Student: How does an antibody grip a surface that mixes long, charged arginines and lysines with a proline, a glycine and small serines? The site in question is on a type II toxin-antitoxin system RelE/ParE family toxin.

Target: MAIKTFRQSWLEEFWHTGKHKRAPAELEARLLRKMDMLNRAAALKDLQAPPSNRLHALRGDREGQWAISVSGSWRLCFRFQAGDIFDLELVQYH

Starting antibody Fv: VH: EVQLQQSGPELVKPGASVKISCKASGYISDDLYDNWMKQSPEKSLEWIGEIDLLDEYTTDNQKFKAKATLTVDKSSSTAYMQLKSLTSEDSAVYYCARDAGLYWGQGTSVTVSS VL: DIVLTQSPASLAVSLGQRATISCRASESSEYALFANRQWYQQKPGQPPKVLIYALDYLFSGVPARFSGSGSGTDFSLNIHPVEEDDIAMYFCQQYFQGETTFGGGTKLEIK

The two are predicted to dock like this:
Amino acid sequence: MAIKTFRQSWLEEFWHTGKHKRAPAELEARLLRKMDMLNRAAALKDLQAPPSNRLHALRGDREGQWAISVSGSWRLCFRFQAGDIFDLELVQYH
Amino acid sequence: EVQLQQSGPELVKPGASVKISCKASGYISDDLYDNWMKQSPEKSLEWIGEIDLLDEYTTDNQKFKAKATLTVDKSSSTAYMQLKSLTSEDSAVYYCARDAGLYWGQGTSVTVSS
Amino acid sequence: DIVLTQSPASLAVSLGQRATISCRASESSEYALFANRQWYQQKPGQPPKVLIYALDYLFSGVPARFSGSGSGTDFSLNIHPVEEDDIAMYFCQQYFQGETTFGGGTKLEIK
């Protein structure tokens, strides 16, 4: 499994370089670890561990997307197709 | 391994408030979500809410929204739950748990005497 | 609100036999298969202890005679072979779409 596309160019730069000023400073290590999990997973089910990932399907305007938690308010949202991650995006709720 | 220590038993009068603490020691992971549960003697476990120690964001069970307030002290990895306007129906054992229920505290007994 | 219906409420099993405890979630959407599902054991005077997380992952240090399974809205805990140390209360739990819900519990006894 690999992250194939990003909805945010800054997030793609962060993924490849490990740094970006738009990445929330307190989240950087956790964000990188979560993105690494996405890049290594063989199937969606694998993302249910650890359970703190809170893997879930999105509804409404994000129908067809999945999310995992980065923090209480931050999520990584993506599409999952043919074993790969597409349109990866960091989203804050509230 | 994470070890969770809760504050001691509380015996209080109706109308009072209590603040229960939950402190972690040992291994500290970045995924520090503190969850709170209520277990009354004749009832199953009920989830009260969750707080992330990193960004302090809370998710609450609506049933407990007016009853419980969740807070944290990041520097000590300590989470708190305040229960207010106590009645006899609030008498229970209260648990904290972290990592989505993988680690639990020993429980805090709250007894509201009439 | 999501309700977990746990059954049976009480179960008596001979030593060495199989015990099966079931939970059913009231939510039936197509996304319910990705609900996080856990099982806990609780002995008198002790906090709950996780046995199974993420439907079927055995928690570290838990004996392999415990296993989890499920599909759709139904999931179960299996204990085989049942040992005397397994006398306890058992609870299912589900996390789904921001809500954590517990089943009503099952008392396991040896007959």

Tutor: It has to balance charge pairing, the cost of shedding water, and fit. Every effect we discuss is calculated from predicted structures, with no experimental confirmation. Numbering runs sequentially along each chain, and antibody residues are marked heavy or light.

Student: Take heavy Asp30 to Asn with light Tyr57 to Ser. The CDR-H1 aspartate pairs with target Arg33 and hydrogen-bonds through its backbone to Arg30, while the CDR-L2 tyrosine rests on target Ala49.

Tutor: The variant scores about level with the start, which remains the current lead. Asn keeps the backbone bond and touches Arg33 without a salt bridge, and Ser has no steady partner. Neither lost interaction seems essential.

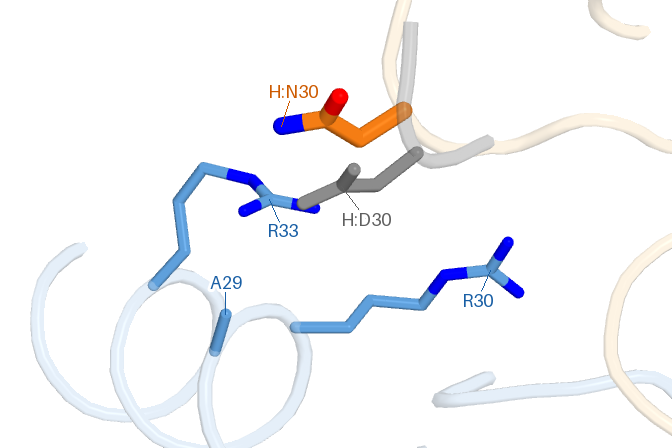
Heavy Asp30 to Asn near target Arg30 and Arg33, with the old side chain gray, the new one orange and target residues blue. Only one of the repeated predictions is pictured each time, with dashes for its possible hydrogen bonds; the discussion ignores those that don't recur across predictions.

Student: What about light Phe34 to Tyr with light Asn36 to Ile, in CDR-L1? Phe lies against target Leu44 and Trp66 and makes a backbone hydrogen bond to Gln48. Asn only grazes Gln48, Pro51 and Arg54.

Tutor: The modelled interface improves, and this becomes the current lead. Tyr keeps the same contacts, Ile settles against all three residues that Asn grazed, and light Gln38 reaches Pro51. Better nonpolar filling is a plausible cause, though the two replacements share the credit.

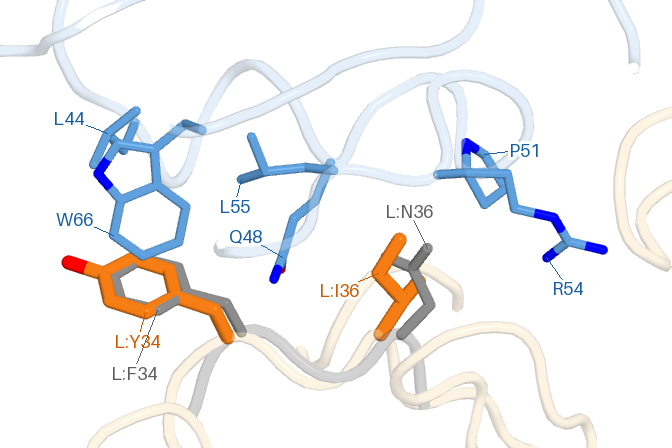
Light Phe34 to Tyr and Asn36 to Ile, with target Leu44, Gln48, Pro51, Arg54 and Trp66.

Student: Light Gln97, in CDR-L3, now just brushes target His56, Ala57 and Arg59. What does light Gln97 to Glu do?

Tutor: The calculation is indifferent, so Gln stays. Glu forms a salt bridge with Arg59, but the pairing may only repay the cost of taking both charges from water.

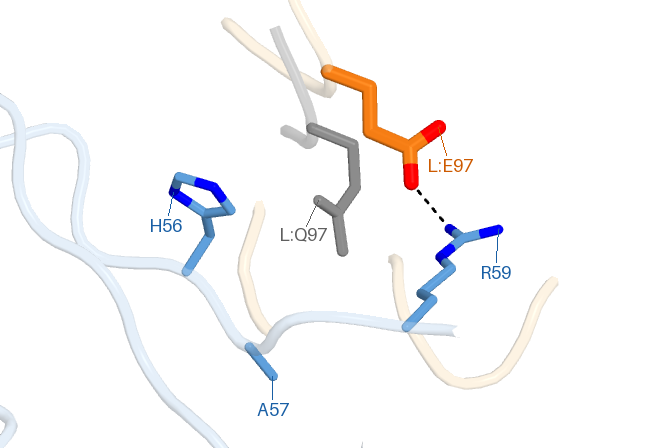
Light Gln97 to Glu beside target His56, Ala57 and Arg59.

Student: And heavy Asp52 to Ser, in CDR-H2? Asp pairs with target Arg30, contacts Ser71 and Gly72, and hydrogen-bonds to the Gly72 backbone.

Tutor: This variant outperforms the current lead in silico and takes its place. Ser touches only Gly72, but heavy Tyr33 gains contact and a hydrogen bond with that glycine, and heavy Leu54 meets Ser71. A smaller, neutral residue probably lets its neighbors close in.

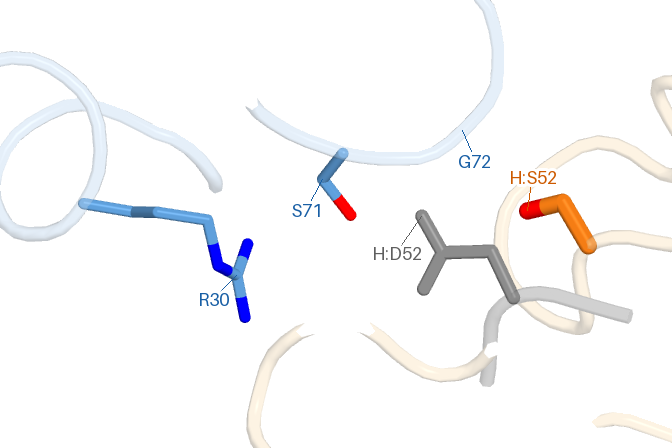
Heavy Asp52 to Ser with target Arg30, Ser71 and Gly72.

Student: How about light Ile36 to Arg, where Ile nestles against target Gln48, Pro51 and Arg54?

Tutor: It is strongly disfavored by the calculation, and Ile stays. Arg touches Pro51 and hydrogen-bonds to its backbone, but loses the other two partners, and light Gln38 leaves Pro51. A long cation probably fits poorly, especially beside Arg54.

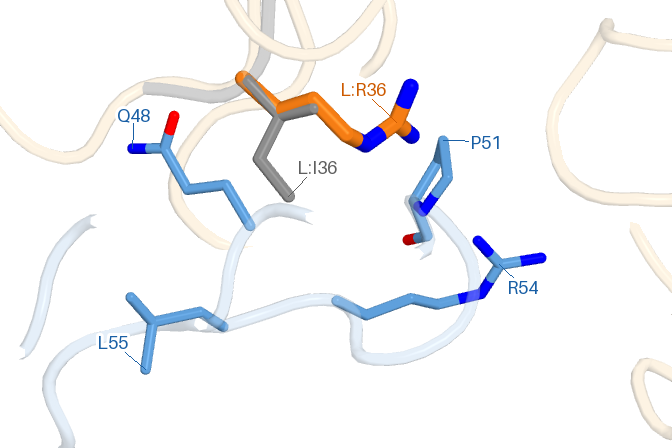
Light Ile36 to Arg among target Gln48, Pro51 and Arg54.

Student: Consider heavy Asp30 to Tyr. Asp now pairs with both target Arg30 and Arg33, besides its backbone bond to Arg30.

Tutor: The score hardly moves, and the current lead stands. Tyr retains only the backbone bond. As with Asn, the charge here appears dispensable.

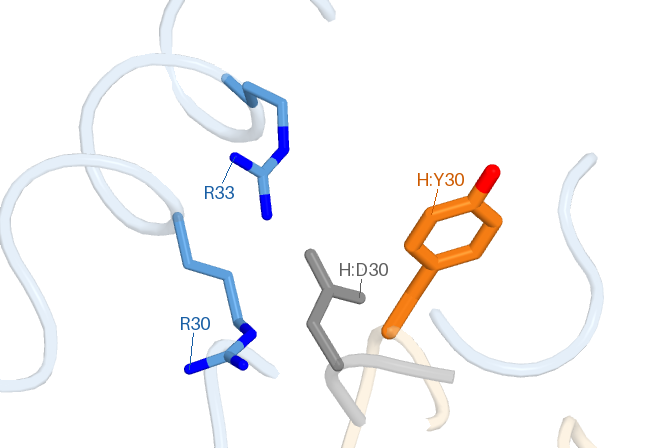
Heavy Asp30 to Tyr near target Arg30 and Arg33.

Student: What of light Gln97 to Glu in the current lead, where Gln touches target Ala57 and hydrogen-bonds to its backbone?

Tutor: It is computed to be neutral again and is not kept. Glu swaps those contacts for the Arg59 salt bridge, apparently an even trade.

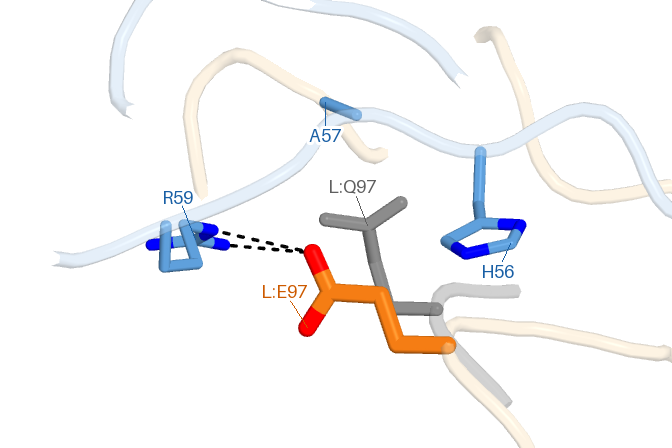
Light Gln97 to Glu with target Ala57 and Arg59.

Student: Suppose we combine heavy Ala100 to Asp with light Tyr57 to Arg. The CDR-H3 alanine sits against target Pro51, and the tyrosine against Ala49.

Tutor: The pair is inferior by the score, so both are dropped. Arg still touches Ala49. Asp keeps Pro51, hydrogen-bonds to the Ser52 backbone and pairs with Arg54, but heavy Leu102 loses Pro51. Disturbed packing may be responsible, though this variant cannot separate the replacements.

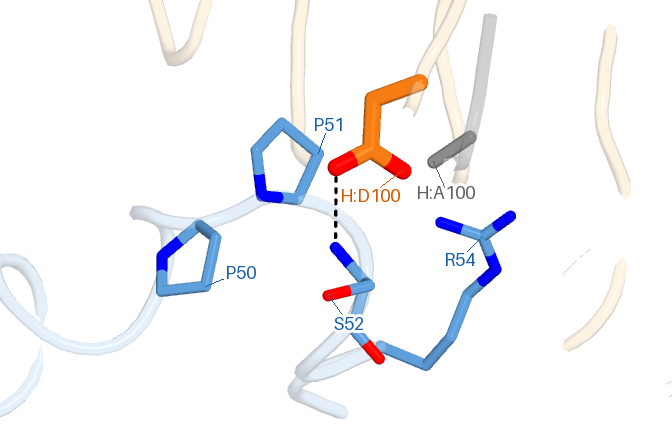
Heavy Ala100 to Asp with target Pro51, Ser52 and Arg54.

Student: Then light Ile36 to Leu, an isomer of the residue touching target Gln48, Pro51 and Arg54?

Tutor: The modelled interface deteriorates sharply, and Ile remains. Leu holds only Pro51, which light Gln38 again loses. Since the two are similarly hydrophobic, shape is the likely issue: Ile branches nearer the backbone.

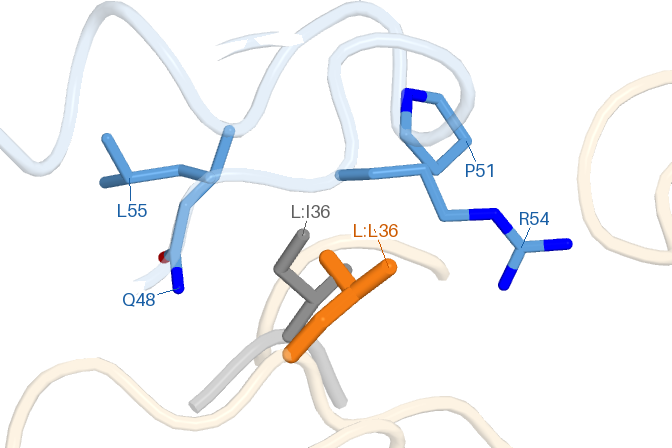
Light Ile36 to Leu among target Gln48, Pro51 and Arg54.

Student: In CDR-H2, heavy Tyr57 covers target Gly72, Ser73 and Tyr93. What happens with heavy Tyr57 to Val?

Tutor: It underperforms by a wide margin in silico and is discarded. Val scarcely reaches Ser73 and misses the others. It seems too short to replace the ring's broad face.

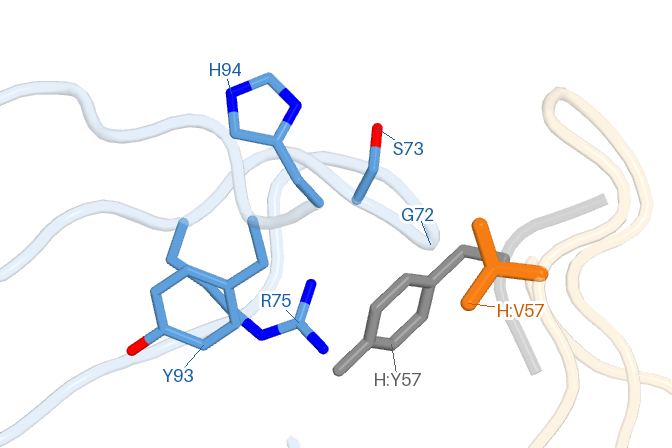
Heavy Tyr57 to Val with target Gly72, Ser73 and Tyr93.

Student: And nearby, heavy Asp55 to Asn? Asp lies against target Gly72 and Ser73 and hydrogen-bonds to both the backbone and side chain of Ser73.

Tutor: That is computed to be very unfavorable, so Asp stays. Only the side-chain bond survives. Both carboxylate oxygens can accept hydrogen bonds, whereas an amide turns one into a donor group, which probably spoils the match to this loop.

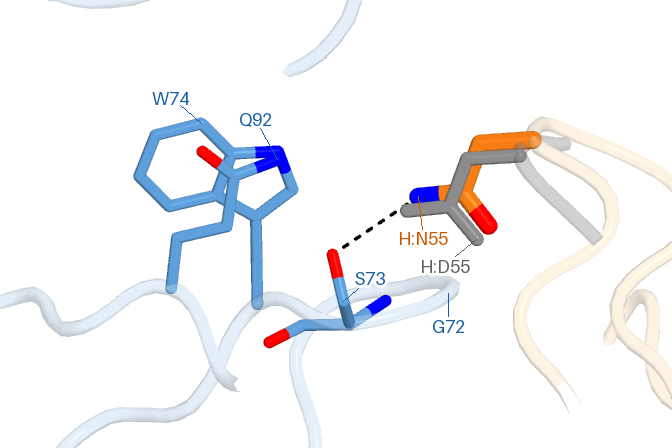
Heavy Asp55 to Asn beside target Gly72 and Ser73.

Student: How does light Ile36 to Phe fare in the space bounded by target Gln48, Pro51 and Arg54?

Tutor: By the score it is far inferior, and is left behind. Phe touches Gln48 and Pro51 but not Arg54, and light Gln38 loses Pro51. A flat ring presumably cannot occupy the space as Ile does.

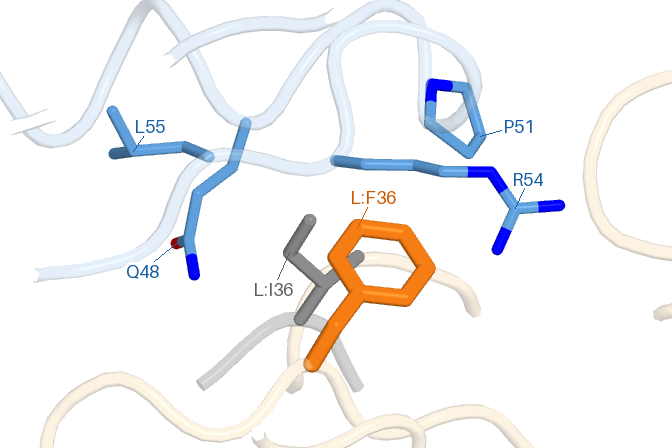
Light Ile36 to Phe among target Gln48, Pro51 and Arg54.

Student: What about heavy Ala100 to Asp alone, replacing the methyl against target Pro51?

Tutor: The calculation disfavors it heavily, so Ala is retained. The Ser52 hydrogen bond and Arg54 salt bridge reappear, yet heavy Leu102 and light Gln38 both lose Pro51. A carboxylate likely disrupts the packing around the proline. Light Arg57 may have softened that penalty earlier, but it is never tried alone.

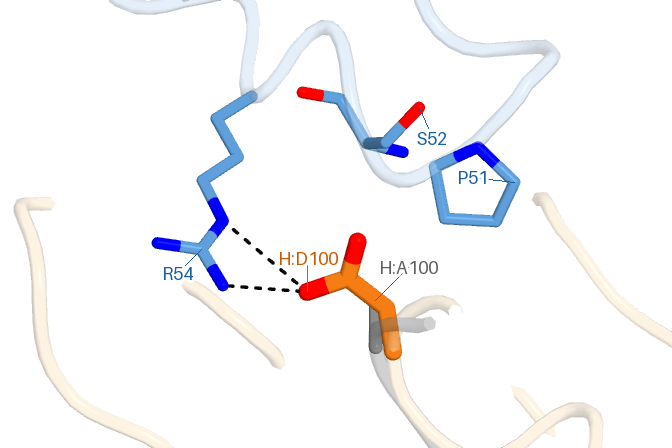
Heavy Ala100 to Asp alone, with target Pro51, Ser52 and Arg54.

Student: Heavy Ser52 touches target Gly72. What does heavy Ser52 to Gly give?

Tutor: A tie in silico, so Ser stays. Gly makes little contact with Gly72, while heavy Tyr33 gains Ser69. This fits the idea that leaving room matters more than the serine hydroxyl.

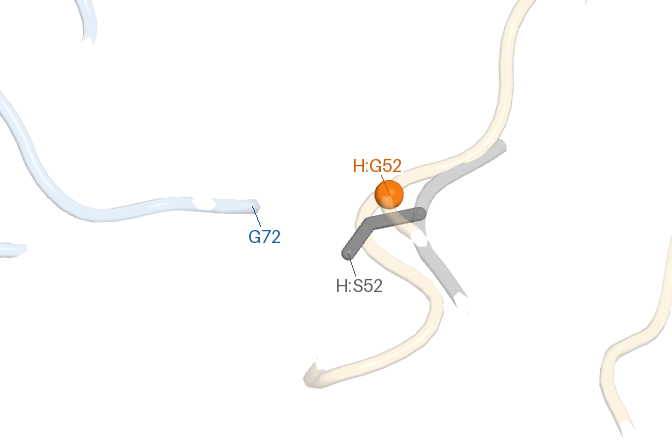
Heavy Ser52 to Gly next to target Gly72.

Student: And light Leu33 to Glu, in CDR-L1, where Leu only skims target Gln48?

Tutor: It is favored by the calculation and becomes the current lead. Glu also only skims Gln48, so the contacts do not explain the gain. Exchanging an exposed hydrophobic group for an acid near a basic surface might help, but that is conjecture.

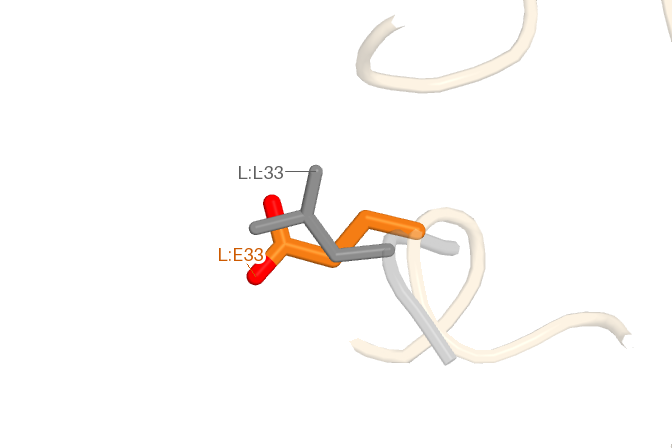
Light Leu33 to Glu, with no target residue close enough to be drawn.

Student: Take light Ile36 to Tyr with light Asp56 to Gln. Ile contacts target Gln48, Pro51 and Arg54, and the CDR-L2 aspartate pairs with Lys45.

Tutor: Together they make the modelled interface deteriorate greatly, and neither is kept. Tyr misses Arg54, as Phe did, and Gln finds no stable partner. The ring is a likely culprit, but the lost salt bridge may contribute.

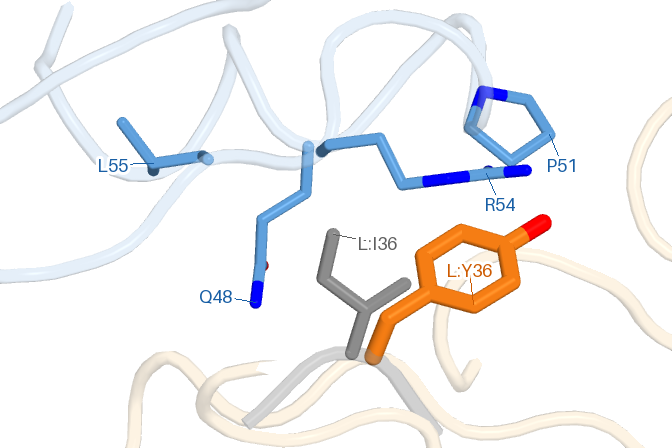
Light Ile36 to Tyr among target Gln48, Pro51 and Arg54.

Student: What about light Tyr53 to Val, at a framework position touching target Pro51?

Tutor: It underperforms in silico, so Tyr remains. Val still reaches Pro51, but heavy Ala100 loses target Ser52. The aromatic ring may cradle the proline better and support the packing nearby.

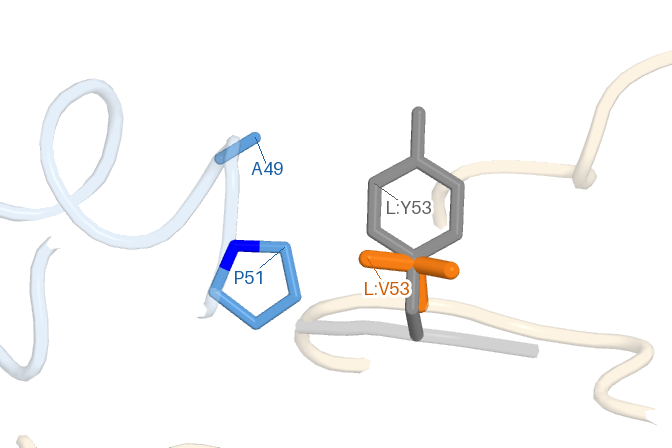
Light Tyr53 to Val with target Ala49 and Pro51.

Student: Which design comes out best overall?

Tutor: The one carrying heavy Asp52 to Ser, light Leu33 to Glu, light Phe34 to Tyr and light Asn36 to Ile. It is far superior to the start by the score, and its predicted interface is confident.

Final design: VH: EVQLQQSGPELVKPGASVKISCKASGYISDDLYDNWMKQSPEKSLEWIGEISLLDEYTTDNQKFKAKATLTVDKSSSTAYMQLKSLTSEDSAVYYCARDAGLYWGQGTSVTVSS VL: DIVLTQSPASLAVSLGQRATISCRASESSEYAEYAIRQWYQQKPGQPPKVLIYALDYLFSGVPARFSGSGSGTDFSLNIHPVEEDDIAMYFCQQYFQGETTFGGGTKLEIK

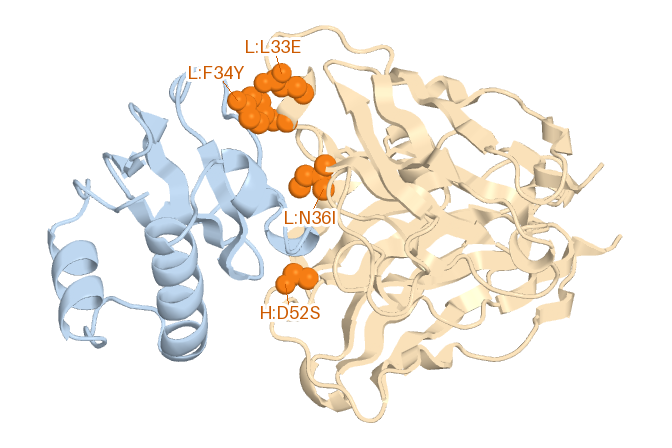
The whole final complex, with the target pale blue, the binder pale orange and side chains that differ from the start as orange spheres.

Student: So what does this target want from a binder?

Tutor: The predictions favor a close fit in two places. Around target Pro51, they want branched Ile at light 36, an aromatic at light 53 and small Ala at heavy 100, with light Tyr34 lying against target Leu44 and Trp66 nearby. At the target's Gly72 and Ser73 loop, they want a carboxylate at heavy 55, a broad ring at heavy 57 and a small neutral residue at heavy 52. Glu is also preferred at light 33, for unclear reasons.

They argue against Arg, Leu or a ring at light 36, Asp at heavy 100, Asn at heavy 55, and shrinking heavy Tyr57 or light Tyr53 to Val. Salt bridges from heavy 30 and light 97 make little computed difference, so even on this arginine-rich surface, avoid adding a charge pair at the expense of packing.